Engineer: The target is antibiotic biosynthesis monooxygenase from Betaproteobacteria.

Target sequence: MTLIVVATIDAQAQHIDAVRAALEAVVPPSRTESGCLRYELHLDNKIPTRFIMLEEWTDNAALTAHYATPHFHALVAATEGKVVKIDVAELSKLK

Starting minibinder: SFEELFKLVEKVAKELSAGDYELKPFVFNGDIFIDFYYRGKPRYAAALPGSDMTEEEIREFLEKKLAKFKKIIEPNPKKGFASIALRVLR

In silico complex, binder last:
């Protein structure tokens, strides 16, 4: 059973561009990870500071490996002090 | 040069690494980042804020980040990278 992740990233208003750039930069290397089935960046149509990463992983071990990659570490470092809130929901697909 | 800057960051990171704490710089997408390890596992990362930094500026930056990291990790020694990163991002 695959693992779905919905990450919501609310950028500080003055840092929208920097947060977006960091999120965009993490997408290609994340997609090369063998356990990554889906990794798609979205901008909320009503909340201009809100980004959503929609992810799918083969299992929890794949997600754990993702958190250990240099590109994930760089995302965390590049967004430090620029984000209001991050929410990460780990989900099982029902249908 | 970028290579000289990276070597300087490596030098300072090595000097600040002690006991349970180790700082390991790396490059991603043309920028320099530093992983902070606690007891052999990376738990935090910081981005070098500029490309025109003196050794003293690098040391001050890394010392500040290391102090912050210690305050977060010492009461919570088993927290993983993502958990610590979420606290620091705020």
């Amino acid at each position: 059973m695959t693992l779905i992740v919905v990450a919501t990233i609310d950028a500080q208003a003055q840092h929208i561009d920097a947060v977006r750039a960091a999120l965009e930069a993490v997408v290609p290397p994340s997609r090369t990870e063998s356990g990554c089935l889906r990794y798609e960046l979205h901008l909320d149509n009503k909340i201009p500071t809100r980004f959503i990463m929609l992810e799918e992983w083969t299992d929890n071990a794949a997600l754990t490996a993702h958190y250990a990659t240099p590109h994930f570490h760089a995302l965390v470092a590049a967004t430090e002090g620029k984000v209001v809130k991050i929410d990460v929901a780990e989900l099982s697909k029902l249908k | 040069s970028f290579e000289e800057l990276f070597k300087l960051v490596e030098k300072v990171a090595k000097e600040l690494s002690a006991g349970d704490y180790e700082l390991k710089p790396f490059v991603f997408n043309g920028d320099i980042f530093i992983d902070f390890y606690y007891r052999g596992k990376p738990r935090y990362a910081a981005a070098l804020p500029g490309s025109d930094m003196t050794e003293e500026e690098i040391r001050e930056f890394l010392e500040k980040k290391l102090a912050k990291f210690k305050k977060i990790i010492e009461p919570n020694p088993k927290k993983g990278f993502a958990s610590i990163a979420l606290r620091v991002l705020r």

Analyst: All structures and outcomes here are model predictions, untested by experiment.

Engineer: If we introduce R43K and Y44I, should we expect the binder to improve?

Analyst: No, expect a steep decline, with no reliable pose. In the parent, our best design so far, R43 makes no lasting contact, while Y44 packs against and hydrogen-bonds to target E80. Isoleucine cannot form that bond, which may contribute.

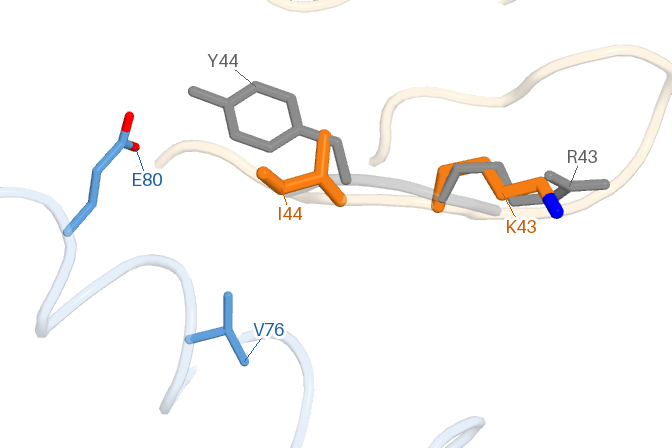
R43K and Y44I are overlaid on the parent's pose, with old side chains gray, new ones orange, and target V76 and E80 blue. Here and below, any dashes link polar atoms that lie close in one sampled model; only those that persist from model to model count as bonds in the text.

Engineer: How would F28Y with A45E change engagement with the target?

Analyst: Predicted engagement weakens greatly, leaving the placement uncertain. The parent's F28 rests against target P29, H71 and A74, and its A45 against target H73. Burying a hydroxyl or a charge there may be costly.

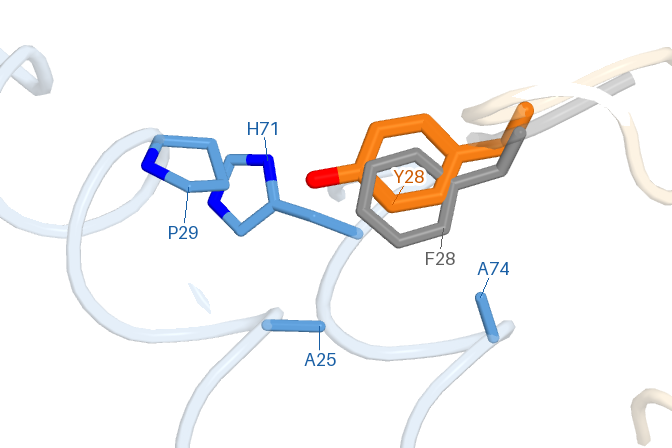
F28Y is overlaid on the parent's pose beside target A25, P29, H71 and A74.

Engineer: What do F33K and V88R do to affinity?

Analyst: Predicted affinity drops sharply, and no convincing complex forms. Binder F33 covers target A74 and A77, and binder V88 touches target E80. Charged replacements may sacrifice that packing, even with an acid nearby.

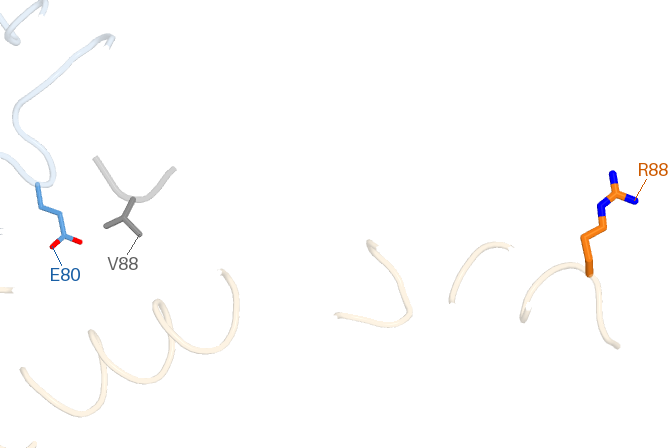
V88R is overlaid on the parent's pose near target E80.

Engineer: Suppose we introduce A45V and A85W. What happens to binding?

Analyst: It is expected to weaken severely, with no settled pose. These binder alanines sit against target H73 and V76 respectively, where larger side chains probably lack room.

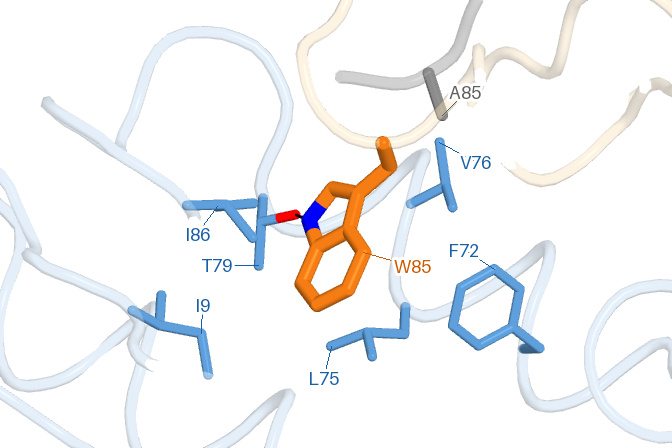
A85W appears with target F72, V76, T79 and I86.

Engineer: Is the candidate with D35E and L89M a stronger binder?

Analyst: Yes, it is predicted to be much stronger and becomes the parent. Binder E35 keeps the hydrogen bond to target H73 but loses the packing. On the last helix, M89 trades target T79 for V83 and adds backbone hydrogen bonds to target K82 and V83, while binder V88 gains one to target G81. A better-seated helix end may help, though neither swap is isolated.

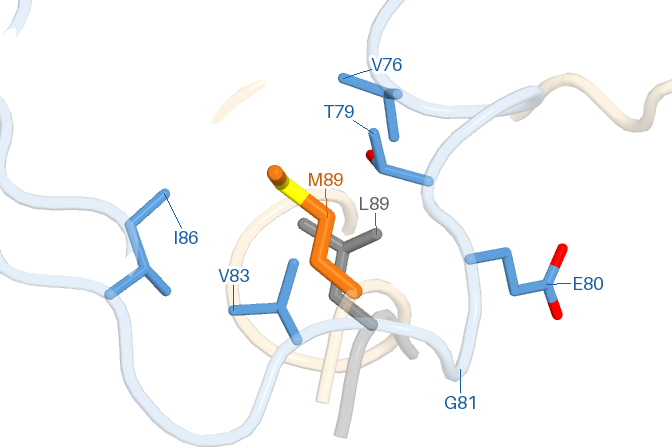
L89M is shown among target V76, G81, V83 and I86.

Engineer: After F69Y, M89L and R90N, does it bind more or less avidly?

Analyst: More avidly, the predictions suggest, so all three carry forward. Binder F69 has no steady contact, whereas Y69 packs against and hydrogen-bonds to target E80. Binder R90 only grazes the target, whereas N90 hydrogen-bonds to the backbone of target I86. These gains may outweigh the backbone bonds lost at binder positions 88 and 89, with L89 still covering target V76 and I86.

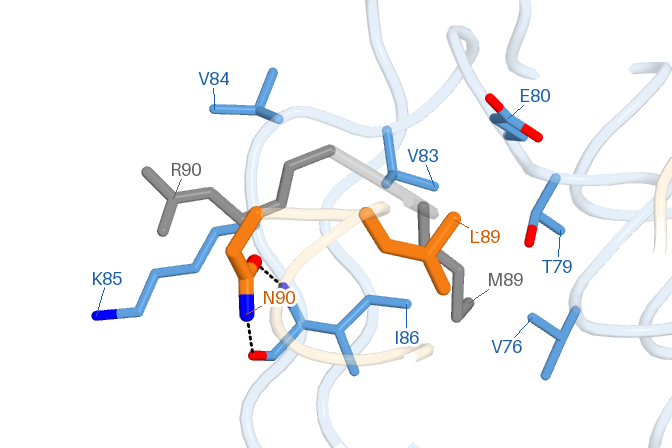
M89L and R90N appear beside target V76, E80 and I86.

Engineer: Should we expect improvement from F28V, A82L and L86S?

Analyst: No, expect a large decline and no dependable pose. The parent's F28 fills a patch around target P29, its A82 meets target Y67, and its L86 meets target I86. Lost nonpolar surface or crowding at binder position 82 could be responsible.

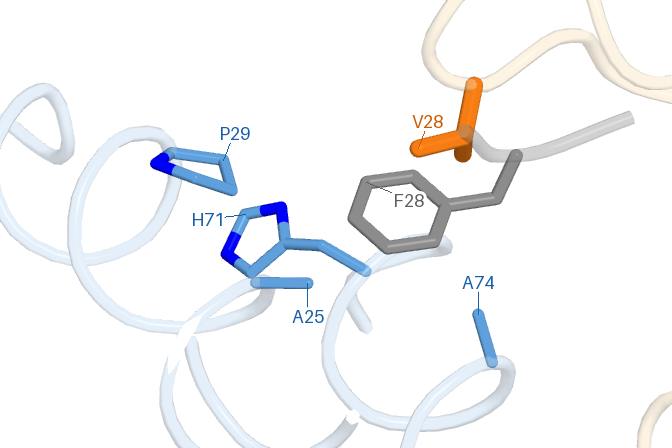
F28V is shown with target A25, P29, H71 and A74.

Engineer: How would F33Y, A47K and N90R change engagement?

Analyst: They weaken predicted engagement. Binder Y33 keeps the ring's contacts, and K47 reaches target A78 as well as A77. But R90 loses the hydrogen bond to target I86, and binder Y44 loses its bond to target E80, plausibly outweighing the added packing.

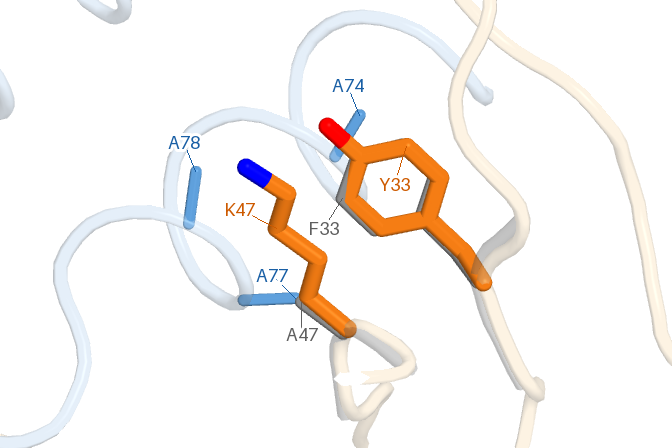
F33Y and A47K appear with target A74, A77 and A78.

Engineer: Evaluate the effect of F81Y and A85Q on affinity.

Analyst: Computed affinity falls steeply, with no trustworthy placement. The parent's F81 lies against target F72, H73 and V76, and its A85 also meets that valine. Larger, more polar groups probably fit this patch poorly.

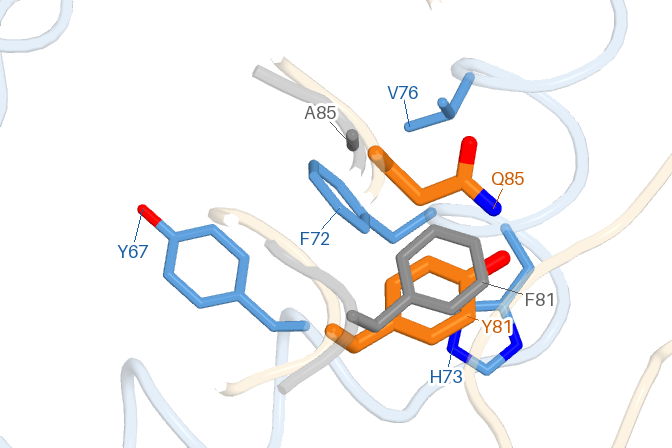
F81Y and A85Q are shown with target Y67, F72, H73 and V76.

Engineer: Suppose F26A and L89K go in. What happens?

Analyst: Modelled binding weakens greatly, and the pose is unresolved. Binder F26 covers target P70, H73 and A74, while L89 contacts target V76, E80 and I86. Removing the ring and putting charge beside nonpolar residues could both hurt.

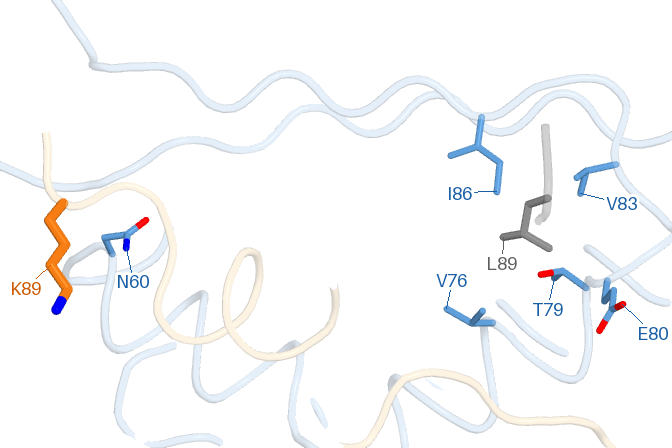
L89K is overlaid on the parent's pose near target V76, E80 and I86.

Engineer: Is the candidate with F26V and L89M stronger?

Analyst: No, it is predicted to be weaker. Binder V26 keeps none of the ring's steady contacts, and M89 exchanges target V76 for T79 and V83. Since methionine features in an earlier gain, the missing ring is the likelier cause.

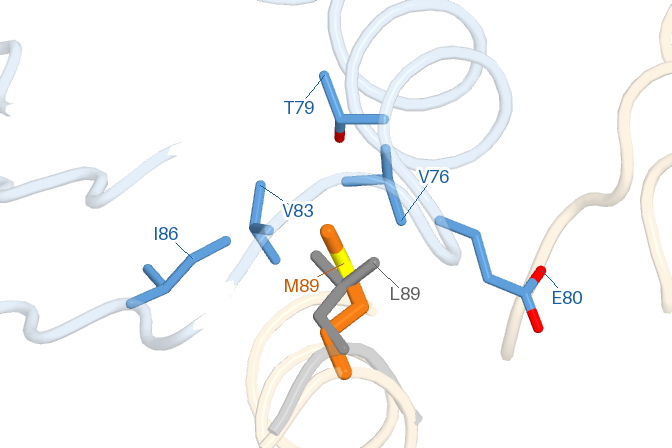
L89M appears among target V76, T79, V83 and I86.

Engineer: After F28Y and V88Y, is binding more or less avid?

Analyst: Less avid, by prediction. Binder Y28 retains target H71 and A74 but loses A25 and P29. Binder Y88 adds a hydrogen bond to target E80 while Y44 loses its hold there, so the new bond may merely replace another.

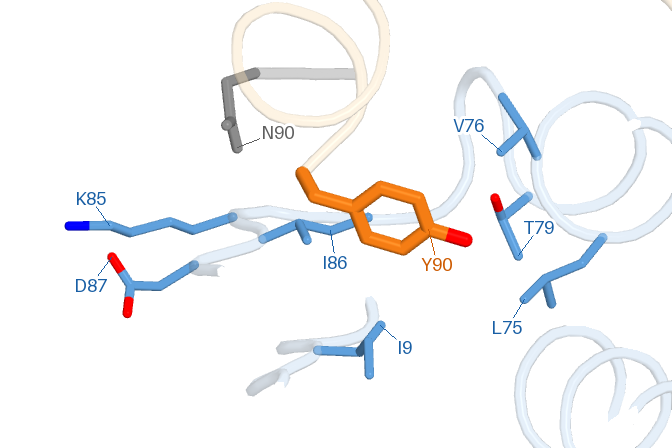
N90Y is overlaid on the parent's pose near target K85, I86 and D87.

Engineer: That last exchange takes a candidate out of turn, since F81L with N90Y comes before it, on the same parent. Does that pair bind more or less avidly?

Analyst: Far less avidly, by prediction, with no credible pose. Leucine removes the binder's ring from target F72, H73 and V76, and tyrosine replaces the asparagine bonded to target I86. Either loss could matter, and the decline exceeds that for F28Y with V88Y.

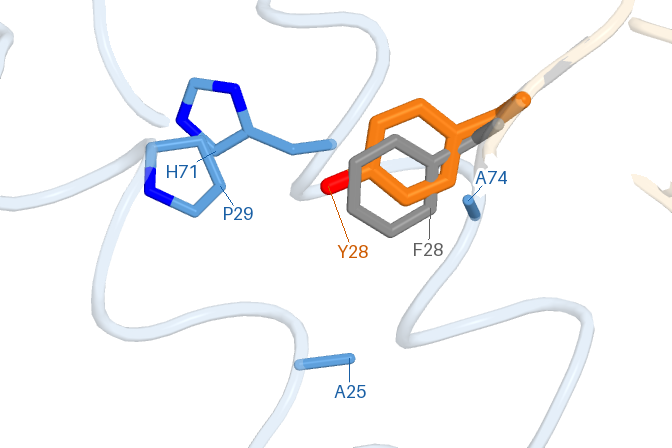
F28Y is shown beside target A25, P29, H71 and A74.

Engineer: How would F33Y, K68Y and L86F change engagement?

Analyst: Predicted engagement is essentially unchanged, so the parent stays. Binder Y33 still covers target A74 and A77. Y68 gives up the salt bridge to target E80, and F86 only brushes target I86, suggesting that those contacts are dispensable or compensated here.

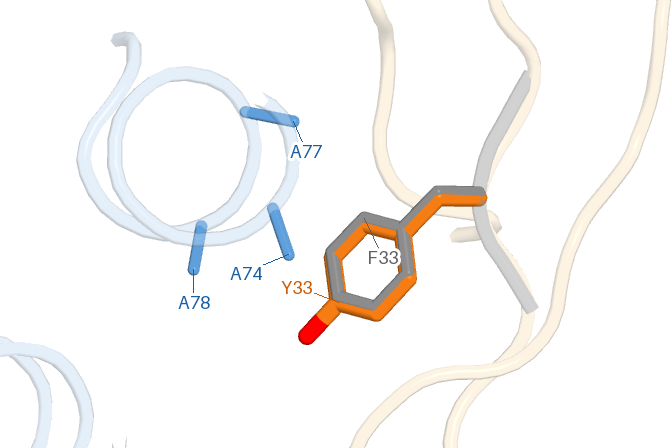
F33Y appears beside target A74, A77 and A78.

Engineer: What effect do E35D and Y44I have on affinity?

Analyst: Predicted affinity increases, making this the parent. Binder D35 keeps the hydrogen bond to target H73 and regains packing against it. I44 leaves target E80 and just skims V76. Unlike the first candidate carrying Y44I, this binder has Y69 bonded to target E80, which may make Y44 expendable.

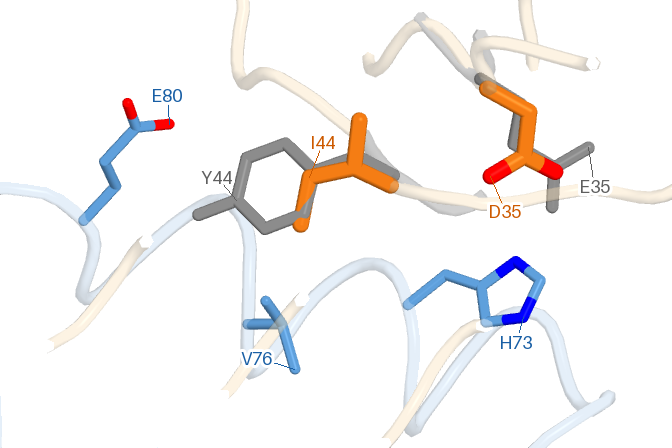
Y44I and E35D are shown with target H73, V76 and E80.

Engineer: Suppose we add L86R and L89R. What happens to binding?

Analyst: It is expected to weaken drastically, with no clear pose. The parent's L86 makes only glancing contact, but its L89 nestles against target V76, E80 and I86, so charge there is the likelier problem.

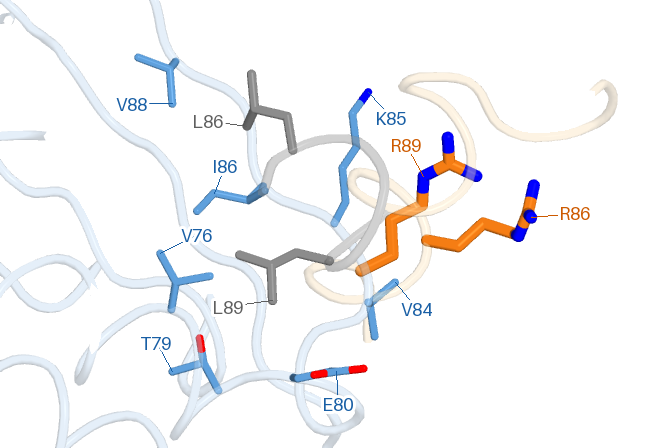
L86R and L89R are overlaid on the parent's pose near target V76, E80, I86 and V88.

Engineer: Is the candidate with A45G and A46I stronger?

Analyst: No, it is predicted to be much weaker. Binder I46 gains packing against target E80, but G45 loses target H73. Binder F26 also loses target H73 and A74, and F28 loses target A25, suggesting that the sheet shifts.

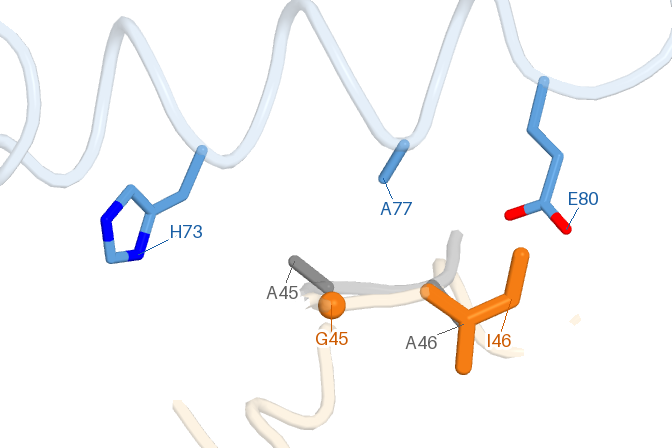
A45G and A46I appear with target H73, A77 and E80.

Engineer: Which design is best overall?

Analyst: The last parent, predicted to be far better than the start. Its net swaps are Y44I, F69Y and R90N, since positions 35 and 89 return to their starting residues.

Final sequence: SFEELFKLVEKVAKELSAGDYELKPFVFNGDIFIDFYYRGKPRIAAALPGSDMTEEEIREFLEKKLAKYKKIIEPNPKKGFASIALRVLN

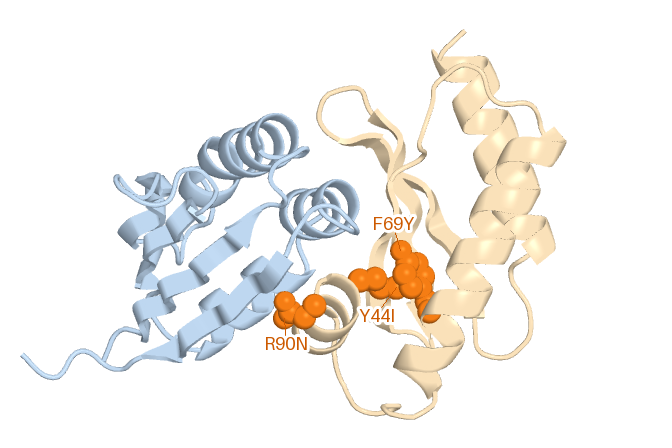
The whole complex shows the target in pale blue and the binder in pale orange, with side chains that differ from the start as orange spheres.

Engineer: What does this target want from a binder?

Analyst: The predictions favor phenylalanines at binder positions 26, 28, 33 and 81, around the target helix bearing H73, A74, V76 and A77, though tyrosine appears tolerable at 33. They favor small alanines at binder positions 45, 47, 82 and 85, and leucine or methionine at 89 beside target I86.

The favored polar contacts are an acid at binder position 35 for target H73, Y69 with nearby lysines for target E80, and N90 for the backbone of target I86. The predictions discourage shrinking the rings, enlarging those alanines or putting charge on the nonpolar contacts. Because the swaps come in groups, each single-position preference remains an inference.